Researcher: The target is a PilZ domain-containing protein from a Gammaproteobacteria bacterium: MQMSATENSTQEMRGHSRVEVSEVIRVINRQTGMELGRLVNISDEGFMLLGSQPVSEDNILQLSLEFESGENNTSPIQIGVESLWCHSSNDQTQYWSGFYIIDISDEDLERVRHLTG

The starting antibody Fv is: VH: EVQLQESGPSLVKPSQTLSLTCSVTGDSVTSDFWSWIRKFPGNKLEYMGYISKLGRTYYHPSLKSRISITRDTSKNQYYLQLNSVTTEDTATYYCASSRRDVWGAGTTVTVSS VL: DIVLTQSPATLSVTPGDSVSLSCRASQSVEIFLHWYQQKSHESPRLLIKYTNELLSGIPSRFSGSGSGTDFTLSINSVETEDFGMYFCQQTFLEPLTFGGGTKLEIK

The two are predicted to dock like this:
């Protein structure tokens, strides 16, 4: 019977690394509507954000990556994640948080790859 | 307490495949990100790649055409395969936890005729 | 790739001396700079995480400082067990990279 067409996607994923994001992208908890912070870097596997409040570790979250400006493709990218770690900035006014991507559509995954560019 | 142990051949001929095993005790191979790192003669360290909790892999771009990292959850092990080796692949190979400071003791592999 | 340049390549000191090891990144890595020690015939050991966070069990004579592109590992009053290799590593962007190392050796 027919096999999945994901083999090409897997090859492309092997070449992608976590890279810094140049535009402002807000990270929103889809269940609560609360902003967790802004996206700092991203890859196929995970990302970091920087926010004003800590994020508890080891939680499963449903998030939305929302573009603050831009003329092209402004729809949010929807992702399911696990929170991995949270660490305060040196001056303790901000918090870095790291996430592992556990659920993302193939379409949105390609959009993530375009962000890294 | 998590412990890692590398095993495999110490000598591999050029053009062959280098295969190493990392045995994990004290934690499940599915509960962390598990990596391979190598140290060349001359003390240069290279992060080779990892296998994630969900079994997805990341590979250093310079290796992506010939590296494979896999796991066996029933044996609680993960593996490195490096195809088409040359003498430039001679190094000490370490398995390590990506999120913790736990490393294996390392295994030295020489690629020579 | 982010290149980490460590200097000096070799540092020869007498026990009791205080020393500073430099790691310079080719672009900002924010706080995501870590320090490892590797003694002869041992695997690397993480000393400092996130620029300045000393791991449990590491002597307080070790400290880290810096941010962005310029980082320093300091050892106040070097002891005989401190001799060996020191590596910095960045985890801000992939591929994760290591510095070339500084060898701390007895004078």
């Amino acid at each position: 019977m027919q096999m999945s067409a994901t083999e090409n996607s897997t090859q492309e994923m092997r070449g992608h690394s976590r890279v810094e994001v140049s535009e402002v992208i807000r990270v929103i908890n889809r269940q609560t509507g609360m902003e967790l912070g802004r996206l700092v870097n991203i890859s196929d596997e995970g990302f970091m954000l920087l926010g004003s409040q800590p994020v508890s570790e080891d939680n499963i979250l449903q998030l939305s990556l929302e573009f603050e400006s831009g003329e092209n493709n402004t729809s949010p990218i929807q992702i399911g994640v696990e929170s991995l770690w949270c660490h305060s900035s040196n001056d303790q006014t901000q918090y870095w948080s790291g996430f592992y991507i556990i659920d993302i559509s193939d379409e949105d995954l390609e959009r993530v790859r375009h962000l890294t560019g | 307490e998590v412990q890692l142990q590398e095993s495999g051949p110490s000598l591999v001929k050029p053009s062959q495949t280098l295969s190493l095993t990392c045995s994990v005790t004290g934690d499940s191979v599915t509960s962390d990100f598990w990596s391979w790192i190598r140290k060349f003669p001359g003390n240069k360290l290279e992060y080779m790649g990892y296998i994630s909790k969900l079994g997805r892999t990341y590979y250093h771009p310079s290796l992506k055409s010939r590296i494979s990292i896999t796991r066996d959850t029933s044996k609680n092990q993960y593996y490195l395969q490096l195809n088409s080796v040359t003498t430039e692949d001679t190094a000490t190979y370490y398995c390590a936890s990506s999120r913790r400071d736990v490393w294996g003791a390392g295994t030295t592999v020489t690629v020579s005729s | 790739d982010i290149v980490l340049t460590q200097s000096p390549a070799t540092l020869s000191v007498t026990p009791g001396d205080s020393v500073s090891l430099s790691c310079r990144a080719s672009q900002s890595v924010e706080i995501f700079l870590h320090w490892y020690q590797q003694k002869s015939h041992e695997s690397p050991r993480l000393l400092i995480k996130y620029t300045n966070e000393l791991l449990s069990g590491i002597p307080s004579r070790f400290s880290g400082s810096g941010s962005g592109t310029d980082f320093t590992l300091s050892i106040n009053s070097v002891e005989t067990e401190d001799f060996g290799m020191y590596f910095c590593q960045q985890t801000f962007l992939e591929p994760l990279t290591f510095g070339g190392g500084t060898k701390l050796e007895i004078k």

Modeller: Every structure here is computer-generated, and every effect on binding is predicted from those structures rather than measured.

Researcher: Numbering each chain sequentially, would you expect heavy tyrosine 58 to phenylalanine, with light glutamate 94 to glutamine, to destabilise the complex?

Modeller: Yes, it is likely destabilised severely. Heavy Tyr58 and light Glu94 start against target Ser17, and Glu94 hydrogen-bonds to the backbone of target Arg18. The variant has no reliable placement, so the missing hydroxyl, the missing charge or both could be responsible.

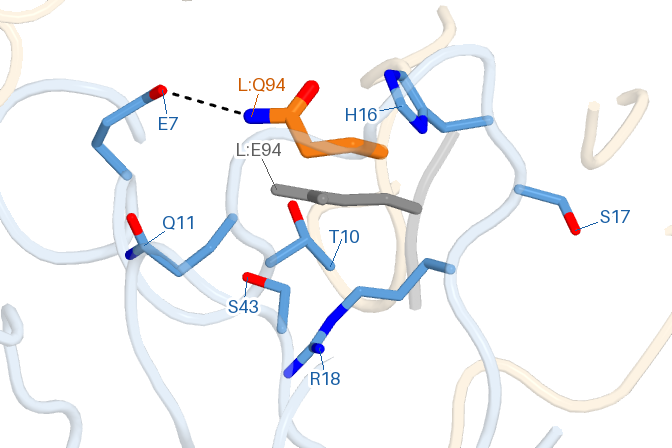
Light glutamate 94 to glutamine near target Ser17 and Arg18, with the old side chain gray, the new one orange and target residues blue. Throughout, dashed lines are the polar contacts of just the one model drawn; some don't hold up in repeat predictions, and the text doesn't count them.

Researcher: True or false: light phenylalanine 32 to tyrosine, again with light glutamate 94 to glutamine, costs some binding.

Modeller: True; predicted binding falls sharply, with no dependable pose. The mutation adds a hydroxyl where light Phe32 meets target Met48, Trp85 and Trp96. Both steps share light Gln94, which casts suspicion on it without isolating it.

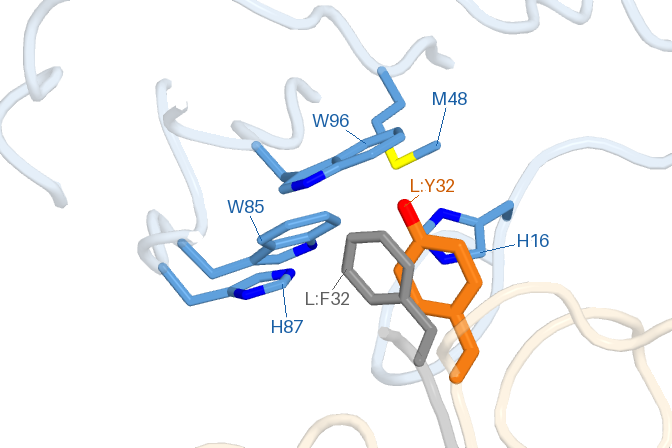
Light phenylalanine 32 to tyrosine near target Met48, Trp85 and Trp96.

Researcher: True or false: heavy serine 52 to glutamate plus heavy lysine 53 to tyrosine changes binding very little.

Modeller: False; modelled binding deteriorates. Heavy Glu52 keeps serine's hydrogen bond to target Tyr100, but heavy Tyr53 trades a salt bridge with target Glu82 for packing on target Leu84. The pose shifts, and heavy Leu54 loses its backbone hydrogen bond to Tyr100. The added packing apparently cannot repay those losses.

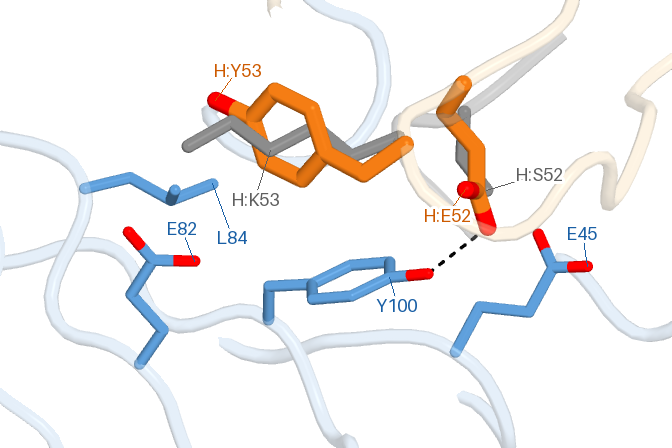
Heavy serine 52 to glutamate and lysine 53 to tyrosine near target Glu82, Leu84 and Tyr100.

Researcher: With heavy tyrosine 59 to glycine, does the antibody still hold on as well?

Modeller: Yes, and it is predicted to hold even better, so this becomes the baseline. The tyrosine has no steady target contact, and glycine only grazes target Met13 and Arg14. However, the pose shifts and heavy Thr57, Ile67 and Ile69 all gain packing against Met13. Removing the ring may let that hydrophobic side chain settle against them.

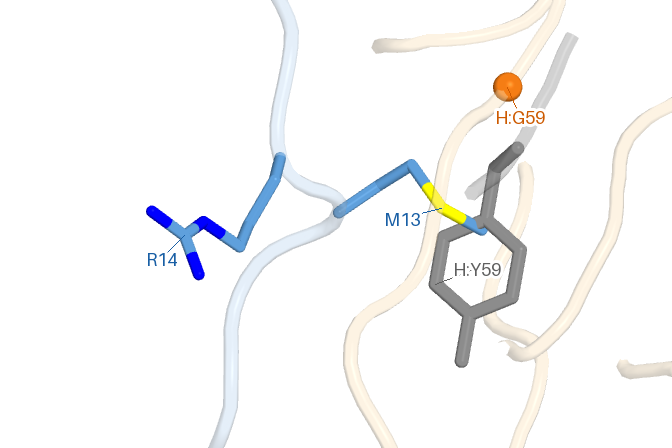
Heavy tyrosine 59 to glycine near target Met13 and Arg14.

Researcher: Does heavy threonine 57 to valine bind more tightly than this baseline?

Modeller: No, about as tightly in the prediction, so threonine stays. It packs on target Met13 and shares a backbone hydrogen bond with target Arg14. Valine instead rests against Arg14, and heavy Ile69 loses Met13. The contacts don't explain why this costs so little.

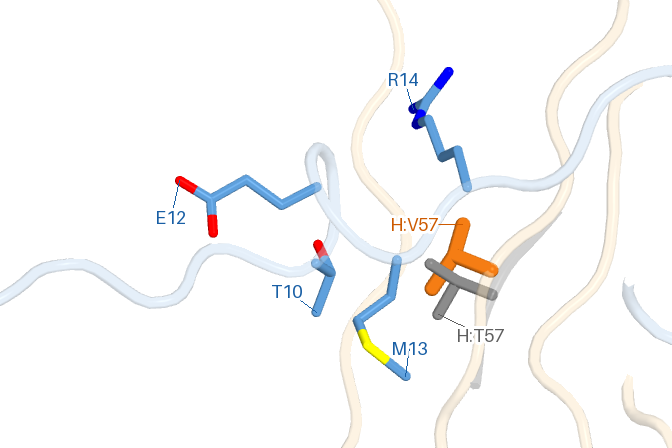
Heavy threonine 57 to valine near target Met13 and Arg14.

Researcher: Does heavy phenylalanine 33 to lysine, with heavy lysine 53 to arginine, compromise binding?

Modeller: Yes, predicted binding suffers greatly. Heavy Phe33 lies against target Leu84 and Tyr100, whereas lysine finds no steady partner. Heavy Arg53 preserves the salt bridge to target Glu82, but the pose moves and heavy Arg56 loses its hydrogen bonds to target Tyr100 and Ile101. That wider disruption may explain the drop.

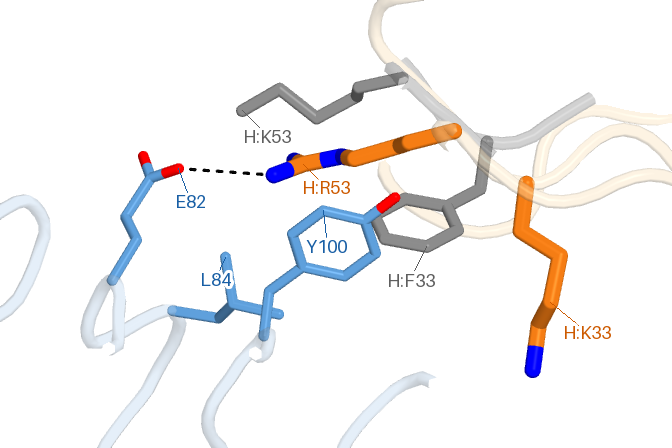
Heavy phenylalanine 33 to lysine and lysine 53 to arginine near target Glu82, Leu84 and Tyr100.

Researcher: Would you expect heavy serine 52 to aspartate, with heavy lysine 53 to arginine, to destabilise the complex?

Modeller: No, stability likely stays about the same, and the baseline stands. The bonds to target Tyr100 and Glu82 persist, heavy Arg53 adds a backbone hydrogen bond to Tyr100, and heavy Tyr50 bonds to target Glu45. Against that, heavy Asp52 puts a like charge near Glu45, which loses its salt bridge with heavy Arg56, and some hydrophobic packing goes. These plausibly cancel.

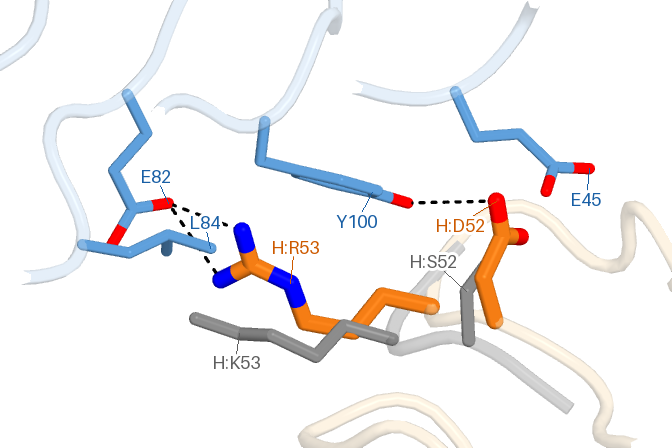
Heavy serine 52 to aspartate and lysine 53 to arginine near target Glu45, Glu82 and Tyr100.

Researcher: True or false: light glutamate 30 to phenylalanine plus light phenylalanine 92 to histidine costs binding.

Modeller: True; the computed loss is large, and no pose is trustworthy. In the baseline, light Glu30 touches target Trp96, and light Phe92 covers target Glu20, Val40 and Met48. Smaller, more polar histidine may suit that partly hydrophobic patch poorly, though the new ring at light 30 could also contribute.

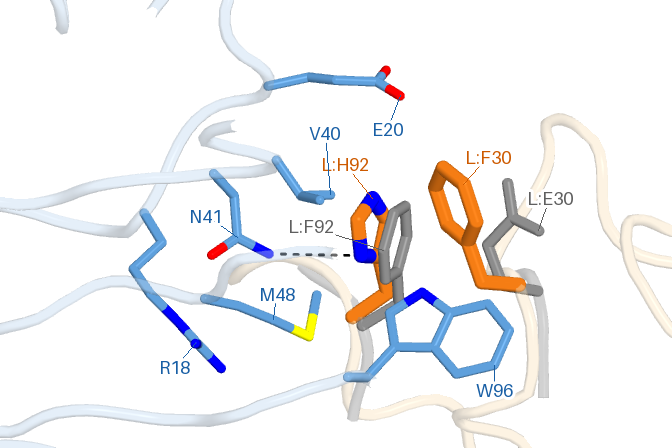
Light glutamate 30 to phenylalanine and phenylalanine 92 to histidine near target Val40, Met48 and Trp96.

Researcher: True or false: light tyrosine 50 to aspartate plus light proline 95 to asparagine makes little difference.

Modeller: False; predicted binding deteriorates badly, leaving the placement uncertain. Light Tyr50 leans on target His87, while light Pro95 just brushes target Ser17. Aspartate removes an aromatic surface, and replacing proline may loosen the loop carrying light Glu94.

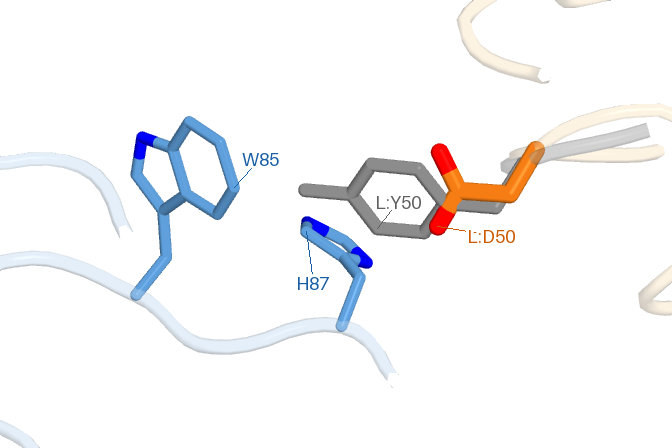
Light tyrosine 50 to aspartate near target Trp85 and His87.

Researcher: With heavy serine 52 to glutamate and heavy glycine 59 to tyrosine, does the antibody hold on as well?

Modeller: No, it is expected to hold less well. Heavy Glu52 still bonds to target Tyr100, and the restored tyrosine meets target Arg14. But in the shifted pose, heavy Arg56 loses its bonds to target Glu45 and Tyr100. Undoing the helpful glycine probably contributes, although glutamate may too.

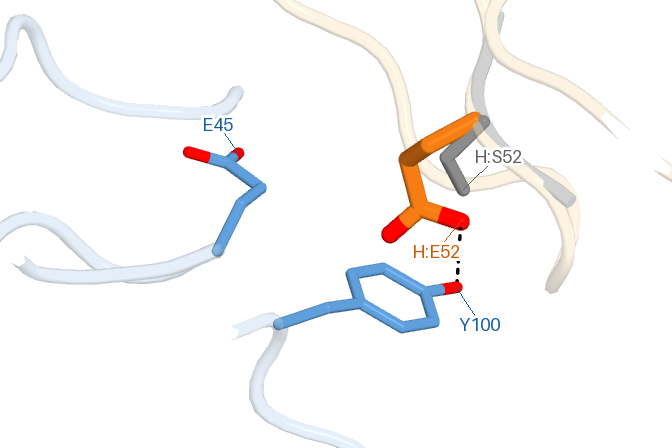
Heavy serine 52 to glutamate near target Glu45 and Tyr100.

Researcher: Does heavy glycine 55 to glutamine, with light tyrosine 50 to leucine, give tighter binding?

Modeller: No, far weaker predicted binding, without a convincing pose. Heavy Gly55 has no steady target contact, but its loop may need glycine's flexibility. Leucine also lacks the flat ring that light Tyr50 offers target His87. This step cannot separate the two.

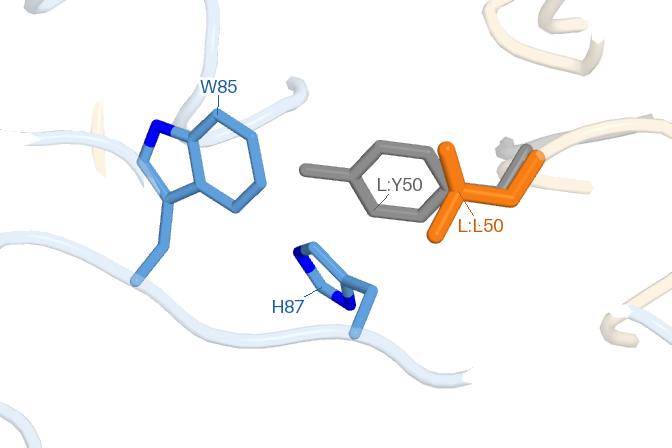
Light tyrosine 50 to leucine near target Trp85 and His87.

Researcher: Does light glutamate 30 to glutamine, with light phenylalanine 32 to alanine, compromise binding?

Modeller: No, it is a predicted improvement, and both join the baseline. Light Gln30 hydrogen-bonds to target Trp96, where glutamate only packs. Alanine surrenders most of the ring's contacts, barely reaching target Met48, but light Ile31 and Tyr50 now pack on target Trp85, with Tyr50 also hydrogen-bonding to it. The smaller residue may make room for these neighbours. The gain comes despite light Glu94 losing a salt bridge to target Arg18.

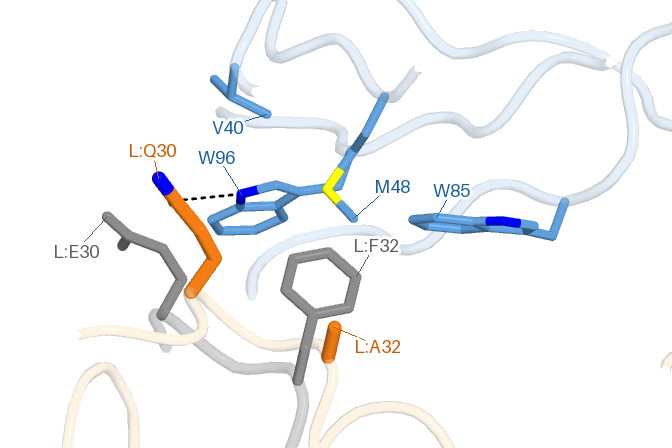
Light glutamate 30 to glutamine and phenylalanine 32 to alanine near target Met48, Trp85 and Trp96.

Researcher: Would you expect heavy phenylalanine 33 to lysine, with heavy serine 52 to aspartate, to destabilise the complex?

Modeller: No, it is likely stabilised, and both are kept. Heavy Lys33 exchanges the ring's packing on target Tyr100 for a salt bridge with target Glu45, while heavy Arg56 loses its own bridge there. Heavy Asp52 and the heavy Lys53 backbone hydrogen-bond to Tyr100. Lysine may offset the repulsion between Asp52 and Glu45. That would fit neither mutation helping when paired with heavy Arg53, though the light chain now differs too.

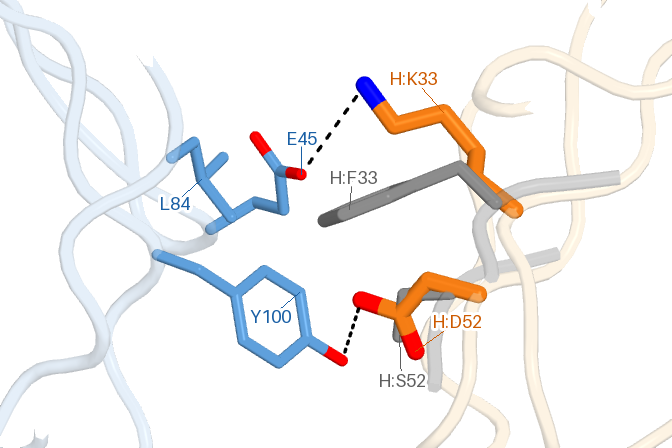
Heavy phenylalanine 33 to lysine and serine 52 to aspartate near target Glu45 and Tyr100.

Researcher: True or false: heavy tyrosine 58 to arginine costs some binding.

Modeller: True; modelled binding is reduced. The tyrosine packs against target Arg14 and hydrogen-bonds to target Ser17. Arginine instead bonds to target Asp44 and the His16 backbone, while Arg14 loses its bonds to heavy Tyr50, heavy Thr57 and light Glu94. The ring probably holds Arg14 in that network, whereas another positive charge may displace it.

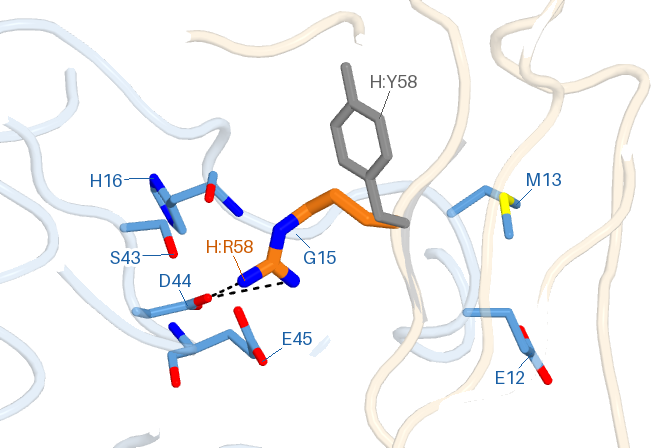
Heavy tyrosine 58 to arginine near target Gly15, His16 and Asp44.

Researcher: True or false: light tyrosine 50 to phenylalanine changes binding very little.

Modeller: True, by prediction, so tyrosine stays. Phenylalanine loses the hydrogen bond to target Trp85 but still packs against it and target His87. The ring seems to matter more than the hydroxyl.

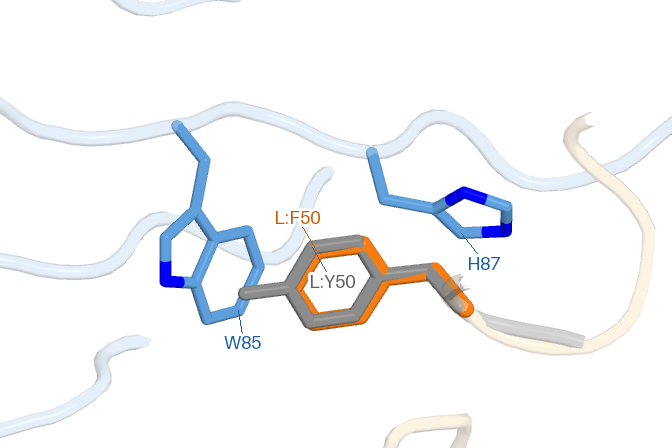
Light tyrosine 50 to phenylalanine near target Trp85 and His87.

Researcher: With heavy tyrosine 50 to leucine and heavy arginine 56 to tryptophan, does the antibody hold on as well?

Modeller: No, its predicted hold is far weaker, with no reliable pose. Both original residues lie against target Glu45. Heavy Tyr50 hydrogen-bonds to target Arg14, and heavy Arg56 to target Tyr100 and the Ile101 backbone. The hydrophobic replacements probably cannot reproduce those bonds.

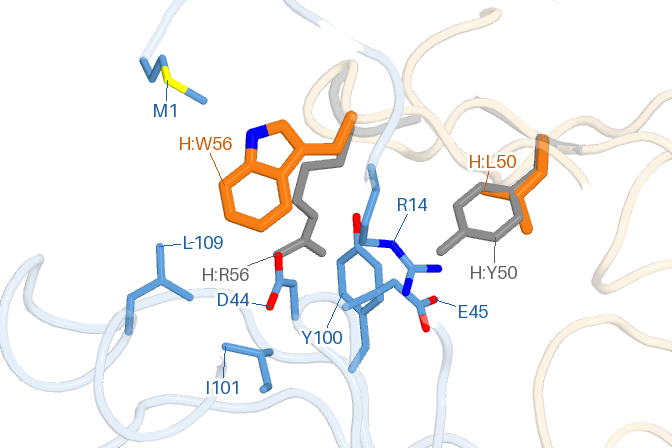
Heavy tyrosine 50 to leucine and arginine 56 to tryptophan, overlaid on the baseline pose, near target Arg14, Glu45 and Tyr100.

Researcher: Which design is best overall?

Modeller: The one with heavy Lys33, Asp52 and Gly59 and light Gln30 and Ala32, predicted to bind far better than the start: VH: EVQLQESGPSLVKPSQTLSLTCSVTGDSVTSDKWSWIRKFPGNKLEYMGYIDKLGRTYGHPSLKSRISITRDTSKNQYYLQLNSVTTEDTATYYCASSRRDVWGAGTTVTVSS VL: DIVLTQSPATLSVTPGDSVSLSCRASQSVQIALHWYQQKSHESPRLLIKYTNELLSGIPSRFSGSGSGTDFTLSINSVETEDFGMYFCQQTFLEPLTFGGGTKLEIK

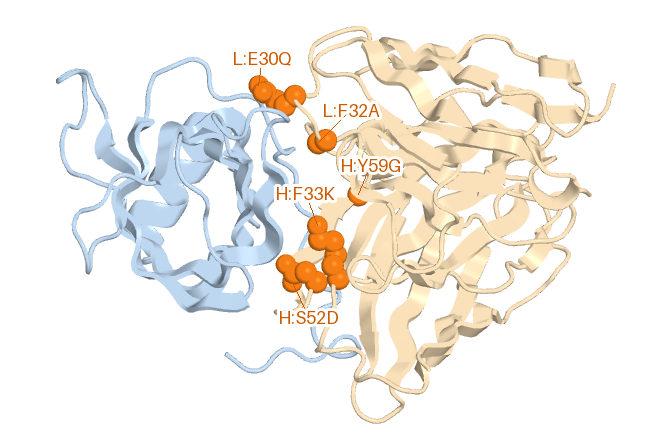
The final complex, with the target pale blue, the antibody pale orange and mutated side chains as orange spheres.

Researcher: What does this target want from a binder?

Modeller: Around target Glu45, Glu82 and Tyr100, the predictions favor a polar network: heavy Lys33 paired with Asp52, a positive charge at heavy 53, and heavy Arg56. Glycine at heavy 59 appears to allow packing on target Met13, while heavy Tyr50, heavy Tyr58 and light Glu94 hold target Arg14.

Around target Trp85, His87 and Trp96, they favor an aromatic ring at light 50 and hydrophobic light Ile31, flanked by Gln30 and small Ala32. Light Phe92 covers target Val40 and Met48.

They argue against arginine at heavy 58. Less certainly, because the mutations come in pairs, they discourage glutamate at heavy 52, neutralising light Glu94, and replacing the rings at light 50, light 92 or heavy 50 with smaller side chains.